Interviewer: The target is a pentatricopeptide repeat-containing protein from Rosaceae.

Target sequence: MEEKGCSPDDCTYNTIIRGFIHNKQTSRAMVLIQTMVEKGFSADASTTELIVNLLSKDEVDPTL

Starting minibinder: MSEEERREAFRELMLMAKRIYRYYKENPEELLEMEEEEEEELAEVVEEEIEEMFPGFSPRQLEGVKRLFRAMLKAIRKKVKALAAS

Modelled complex:
């Protein structure tokens, strides 16, 4: 299987987004998620799980 | 779409996911008893809504939005199932 799970841009976005979430910079993470999606890239499974965790918490509302 | 319009559409997308998650947290039996066909129909309805929420997005951009939302629905289902199994 020579196909990567992500392109370099996909990997970069996902890594930075997870970093922002872990560092409690959720508003910056959400802006970058929007940018990633607008460019046609996608969140990987790890990043998506972190995003859903943010949706379940009432204290996270930079986008909501 | 202006930058403000895109940001608002993305915000509404995330709110939709949050409402779905809240609903199934409060009604886990509806998710656990939901047939696969019903899940597919829900996903199709949401994907049509996404196309209307993001007018002017290219096919690649729309694909990205749809993939993100389907991934979130899958993660929500997984979390609700895990909570119900505990």
């Amino acid at each position: 299987m020579e196909e990567k799970g992500c392109s370099p841009d996909d990997c970069t976005y996902n890594t930075i987004i997870r970093g922002f979430i872990h560092n409690k910079q959720t508003s910056r993470a959400m802006v970058l998620i929007q940018t990633m999606v607008e460019k046609g890239f996608s969140a990987d499974a790890s990043t998506t799980e972190l995003i859903v965790n943010l949706l379940s918490k009432d204290e996270v509302d930079p986008t909501l | 779409m202006s930058e403000e319009e895109r940001r608002e559409a993305f915000r509404e997308l995330m709110l939709m996911a949050k409402r779905i998650y809240r609903y199934y947290k409060e009604n886990p039996e509806e998710l656990l008893e939901m047939e696969e066909e019903e899940e597919e129909e829900l996903a199709e309805v949401v994907e049509e809504e996404i196309e209307e929420m993001f007018p002017g997005f290219s096919p690649r951009q729309l694909e990205g939005v749809k993939r993100l939302f389907r991934a979130m629905l899958k993660a929500i289902r997984k979390k609700v199932k895990a909570l119900a199994a505990s």

All structures and binding changes here are computed predictions, unconfirmed by measurement.

What does R6K+K18R do?

Designer: It is predicted to be harmless, and the starting design remains the incumbent. Both helix 1 swaps conserve positive charge: Lys6 keeps the salt bridge to target Glu38, and Arg18 still rests against target Leu55.

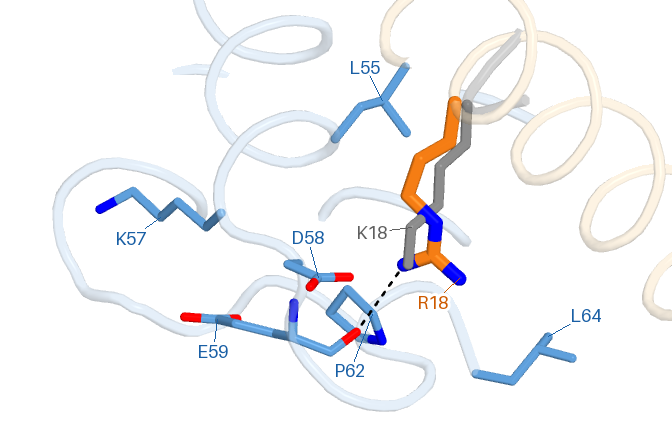
K18R near target Leu55 and Asp58, with the old side chain gray, the new one orange and target residues blue. Dashes in these pictures mark polar contacts in a single prediction; the text counts only contacts that most of the models share.

Interviewer: And A9G+F69M+A71S?

Designer: Predicted binding hardly changes, so the incumbent stays. Binder positions 9 and 69 make no lasting target contact before or after. In helix 4, Ser71 meets target Thr48 as the similarly small alanine does.

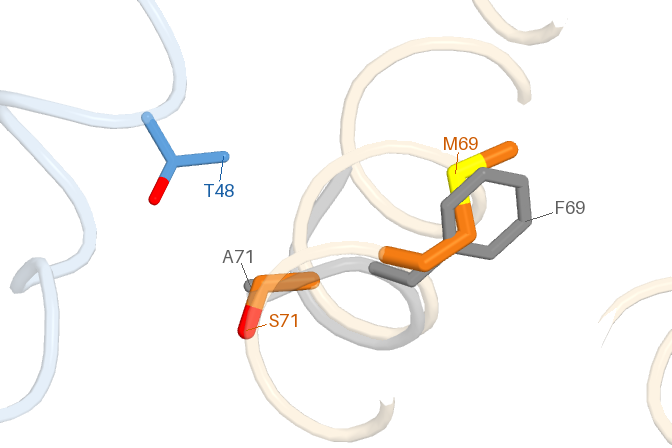
A71S and F69M, shown with target Thr48.

Interviewer: How about R6L+Y21A+Q61M?

Designer: This candidate is predicted to bind far more weakly. It removes side chains that engage target Glu38, Val52 and Ser56, but no reliable complex emerges to show which loss matters.

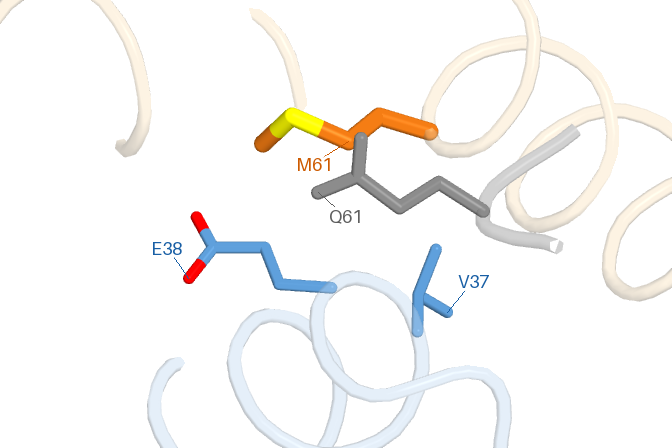
Q61M beside target Val37 and Glu38.

Interviewer: What happens with L15N+Q61K?

Designer: It ties in silico and is not kept. Asn15 gives up leucine's contact with target Leu64. Lys61 still touches target Glu38 but lacks glutamine's hydrogen bond to its backbone. Both lost interactions appear dispensable.

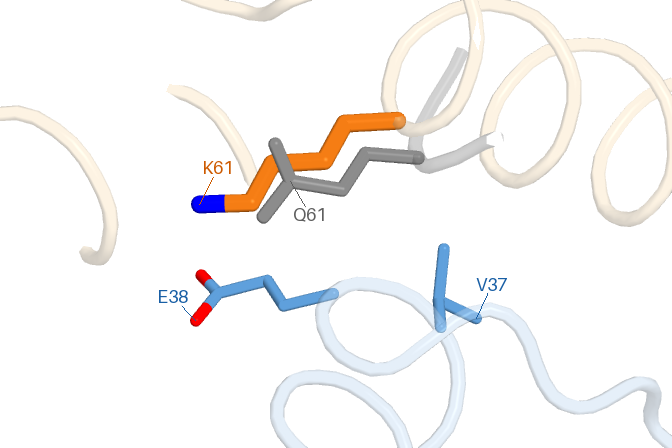
Q61K beside target Val37 and Glu38.

Interviewer: And L15W+Y21T+G64V?

Designer: That is predicted to weaken binding greatly. Trp15 loses target Leu64, and Thr21 reaches target Ser56 but not Val52. Val64 presses on target Val37 and Gly40, where glycine makes little contact. Nearby binder residues Phe57, Arg60 and Leu68 lose contacts, possibly through crowding.

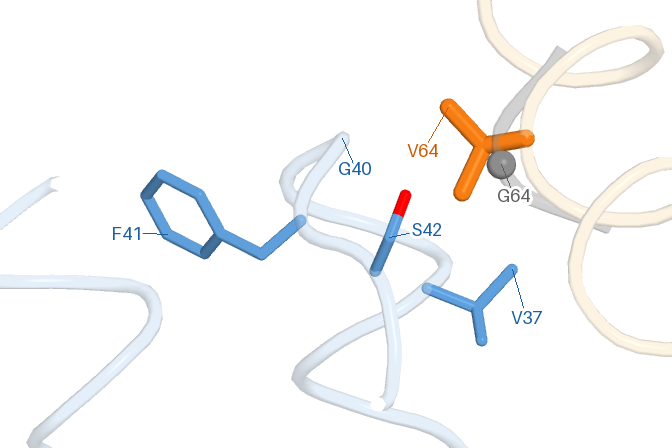
G64V among target Val37, Gly40, Phe41 and Ser42.

Interviewer: What about F10T+Y21S+G64I?

Designer: It underperforms badly in silico, with no dependable bound arrangement. In the incumbent, Phe10 lies against target Ile33, Gln34 and Thr63. Removing two aromatic rings from helix 1 may cost packing, though the bulkier binder residue 64 could also contribute.

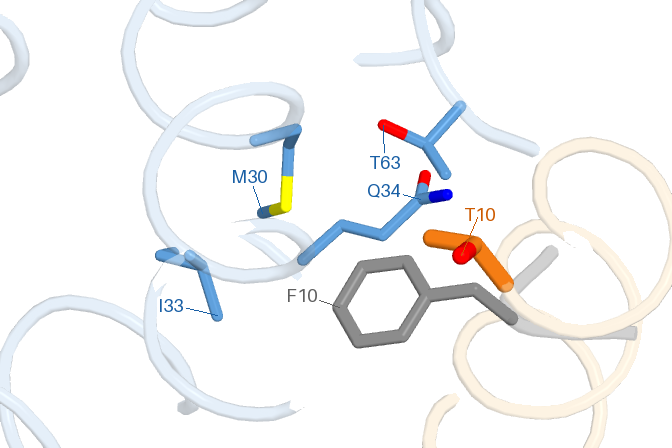
F10T overlaid on the incumbent's pose, near target Ile33, Gln34 and Thr63.

Interviewer: How does R6L+R60Q fare?

Designer: It is predicted to bind more weakly. Leu6 touches target Gln34 and Glu38 but cannot form arginine's salt bridge. Gln60 loses the hydrogen bond to target Lys39's backbone and only grazes Gly40. Either loss could matter.

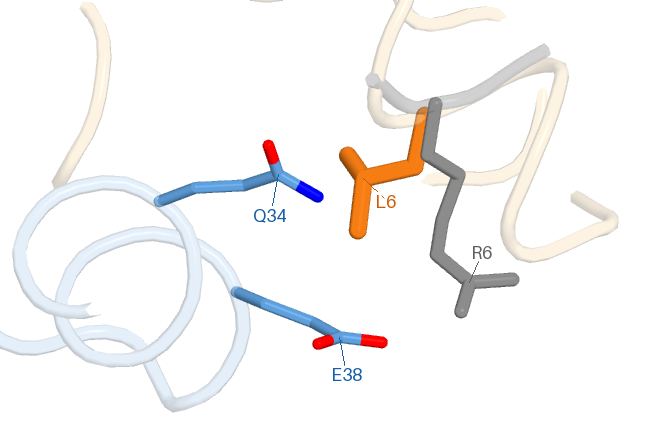
R6L beside target Gln34 and Glu38.

Interviewer: And R6E+M14G+L68F?

Designer: The combination is predicted to be very harmful. Glu6 faces target Glu38 with like charge, and Gly14 loses methionine's packing against target Met30. Phe68 extends beyond target Val37 to Ile33, Ala43 and Ile51, but this broader contact does not rescue the candidate.

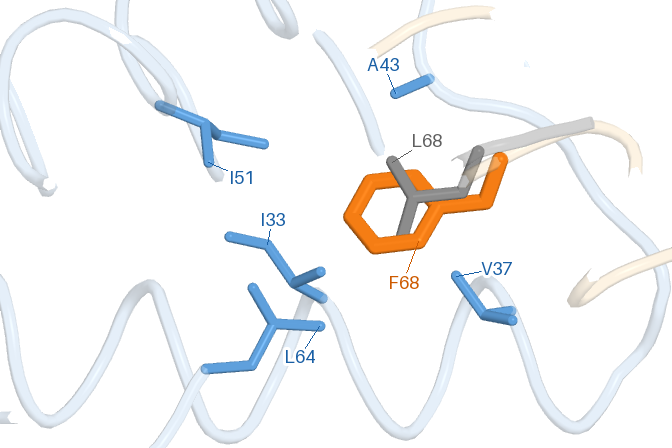
L68F among target Ile33, Val37, Ala43 and Ile51.

Interviewer: What does R6W+R11K do?

Designer: It is predicted to weaken binding. Trp6 lies against target Gln34 and Glu38 without the salt bridge, while binder position 11 shifts from target Leu64 to Pro62. Packing seems a poor substitute for charge at position 6, though neither mutation is isolated.

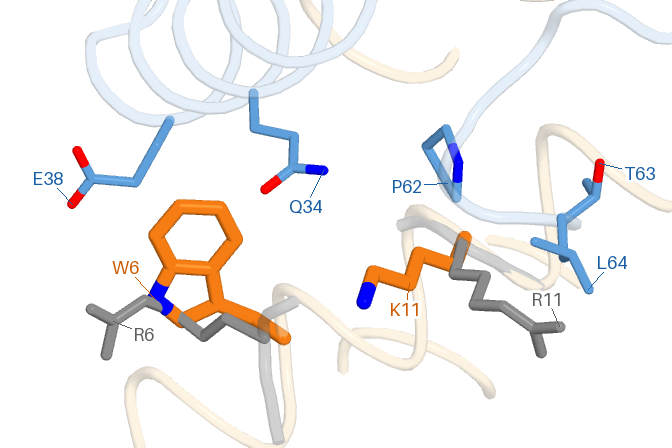
R6W and R11K with target Gln34, Glu38, Pro62 and Leu64.

Interviewer: How about R7E+M14Q+Y21L?

Designer: Much weaker binding is predicted. Binder position 7 stays peripheral, polar Gln14 only brushes target Met30, and Leu21 trades target Val52 for Leu55 while keeping Ser56. Poorer hydrophobic packing along helix 1 is a plausible cause.

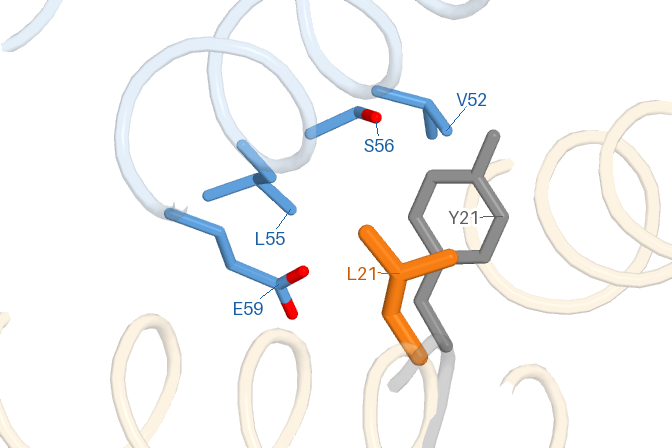
Y21L near target Val52, Leu55 and Ser56.

Interviewer: And F57E+L68I+I76V?

Designer: It underperforms severely in silico and has no trustworthy pose. The incumbent's loop residue Phe57 rests on target Glu38, which might repel a glutamate. The other mutations reshape side chains that meet target Val37 and Val52.

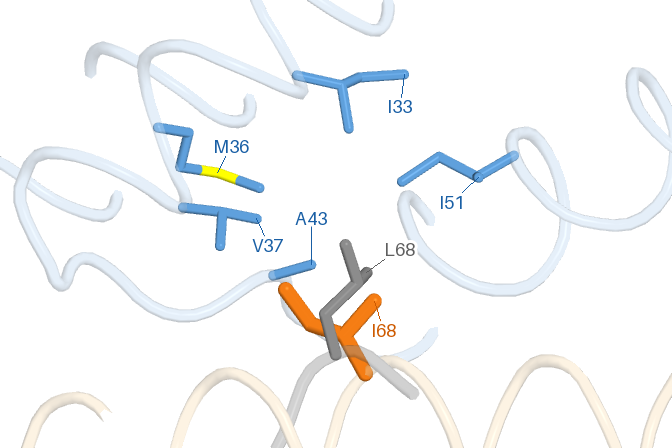
L68I among target Ile33, Val37, Ala43 and Ile51.

Interviewer: What about G64S+R77K?

Designer: This candidate is predicted to bind more tightly and becomes the incumbent. Where glycine scarcely reaches the target, Ser64 in helix 4 sits against target Val37 and Gly40 and hydrogen-bonds to the backbone of Gly40 and Phe41. A small hydroxyl seems to suit that loop. Binder position 77 has no stable target contact either way, so serine is the likelier contributor, though it is not isolated.

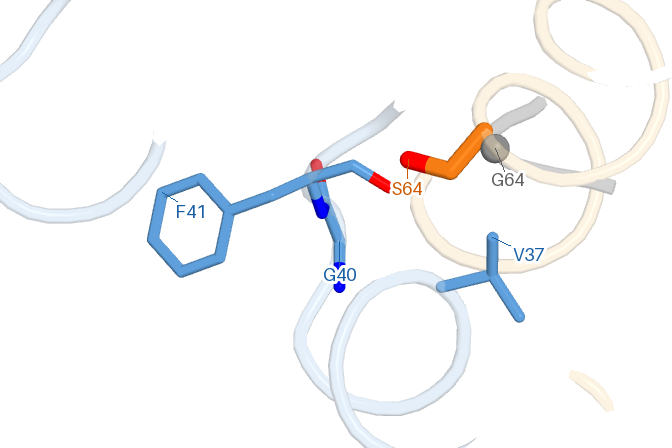
G64S beside target Val37, Gly40 and Phe41.

Interviewer: On that background, what does S64D+L68Y+A71I do?

Designer: It is predicted to be very harmful, leaving the binder's placement uncertain. Asp64 replaces the hydroxyl with a charge, while the larger Tyr68 and Ile71 may crowd the surface around target Val37 and Thr48.

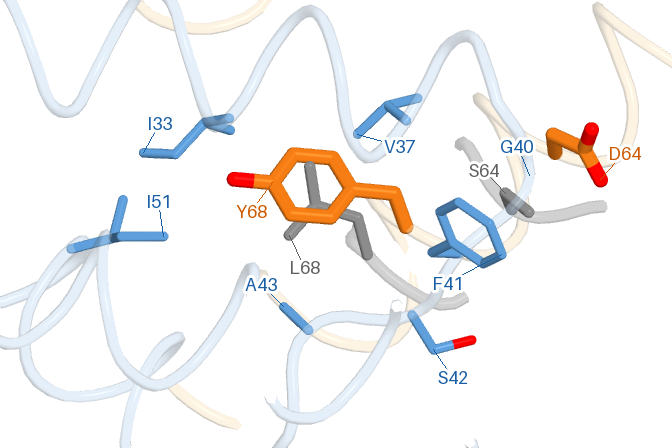
L68Y and S64D near target Val37, Gly40, Phe41 and Ser42.

Interviewer: And R7H+M14Y+S64Q?

Designer: Binding is predicted to weaken sharply. His7 remains marginal, and Tyr14 makes fuller contact with target Met30 and Leu55. Gln64 exchanges serine's bonds to the target backbone for one to Ser42. Glutamine may be too long here, but the contacts do not clearly explain so large a drop.

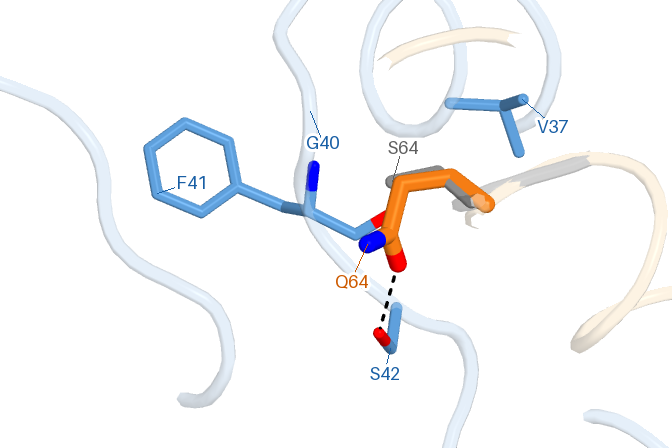
S64Q among target Val37, Gly40, Phe41 and Ser42.

Interviewer: How does F10E+S64D+L68D fare?

Designer: It falls far below the incumbent in silico, with no credible complex. Carboxylates replace side chains that cover target Ile33 and Val37, and burying charge against those nonpolar residues is probably costly.

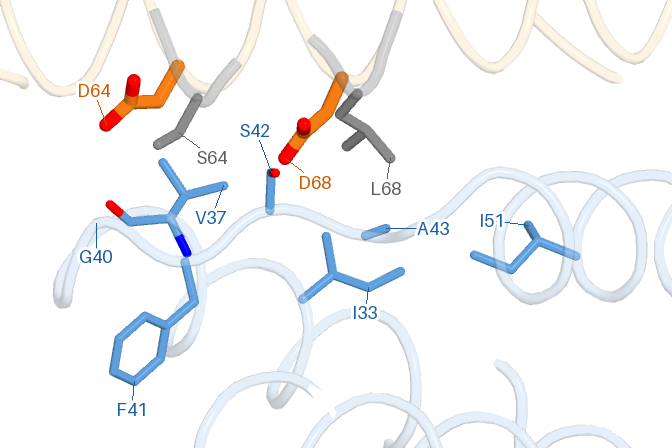
L68D and S64D near target Ile33, Val37 and Gly40.

Interviewer: What about F10Y+M14Y+V65Y?

Designer: It is predicted to bind much more weakly. Tyr10 leaves target Ile33 and hydrogen-bonds to Met30's backbone, while Tyr14 meets target Met30, Leu55 and Val60. Tyr65 keeps target Val37 and bonds to Glu38, which binder Gln61 releases. The new bonds may not repay the cost of accommodating three tyrosines.

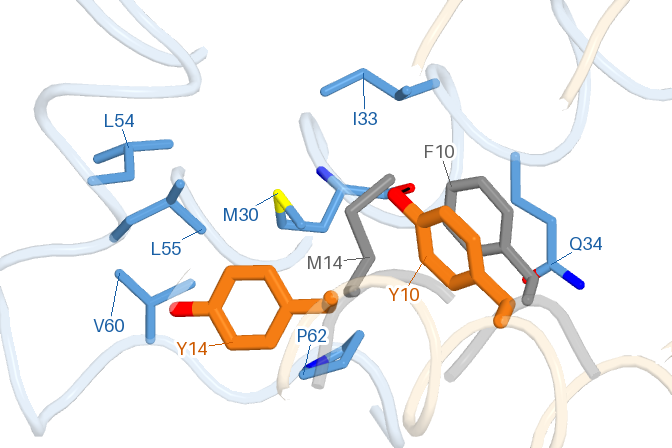
F10Y and M14Y near target Met30, Gln34, Leu55 and Val60.

Interviewer: And K18R+E63R+F69M?

Designer: It outperforms the incumbent in silico and replaces it. Where lysine only skims the target, Arg18 rests on target Leu55 and hydrogen-bonds to Val60's backbone. Binder Met14 also regains target Met30, while binder positions 63 and 69 still make no lasting contact. K18R and F69M each appear in earlier neutral candidates, so the gain may depend on context or on E63R.

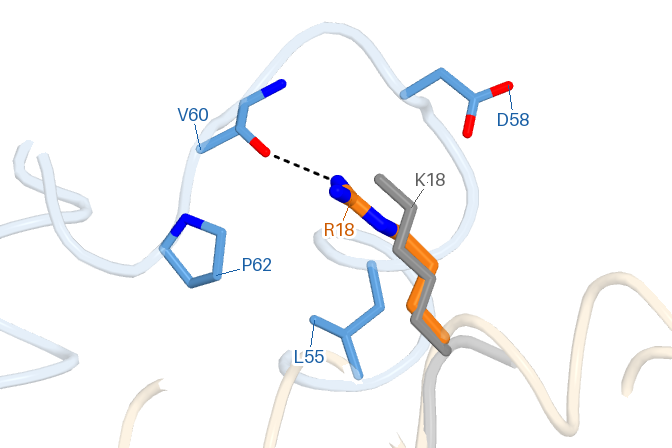
K18R near target Leu55, Asp58, Val60 and Pro62.

Interviewer: Which design is best overall?

Designer: The one carrying K18R+E63R+G64S+F69M+R77K, which is predicted to bind far more tightly than the start.

Final sequence: MSEEERREAFRELMLMARRIYRYYKENPEELLEMEEEEEEELAEVVEEEIEEMFPGFSPRQLRSVKRLMRAMLKAIKKKVKALAAS

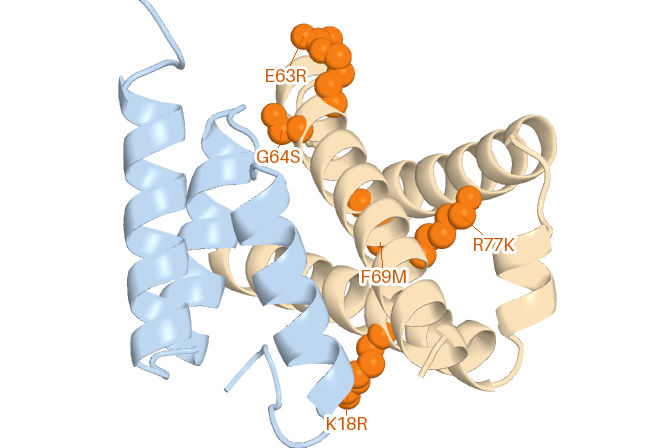
The final complex, with the target pale blue, the binder pale orange and side chains changed from the start as orange spheres.

Interviewer: What does this target want from a binder?

Designer: The mutations come in groups, so individual preferences are inferred. On helix 1, the predictions favor a positive residue at 6 for target Glu38, aromatic Phe10 by target Gln34, flexible Met14 between target Met30 and Leu55, Arg18 reaching target Val60's backbone, and Tyr21 on target Ser56.

On helix 4, they favor a small hydrogen-bonding serine at 64 against the target's Gly40 loop, with nonpolar Val65 and Leu68 on target Val37. The final model also has Met72, Ala75 and Ile76 around target Val52, and salt bridges from Arg22 and Lys78 to target Asp58 and Glu49, although only Ile76 among these is ever varied.

The predictions disfavor combinations that remove the binder's positive charge at 6, strip the rings from 10 or 21, put anything larger than serine at 64, or place acidic groups against target Glu38 or the hydrophobic surface around Val37.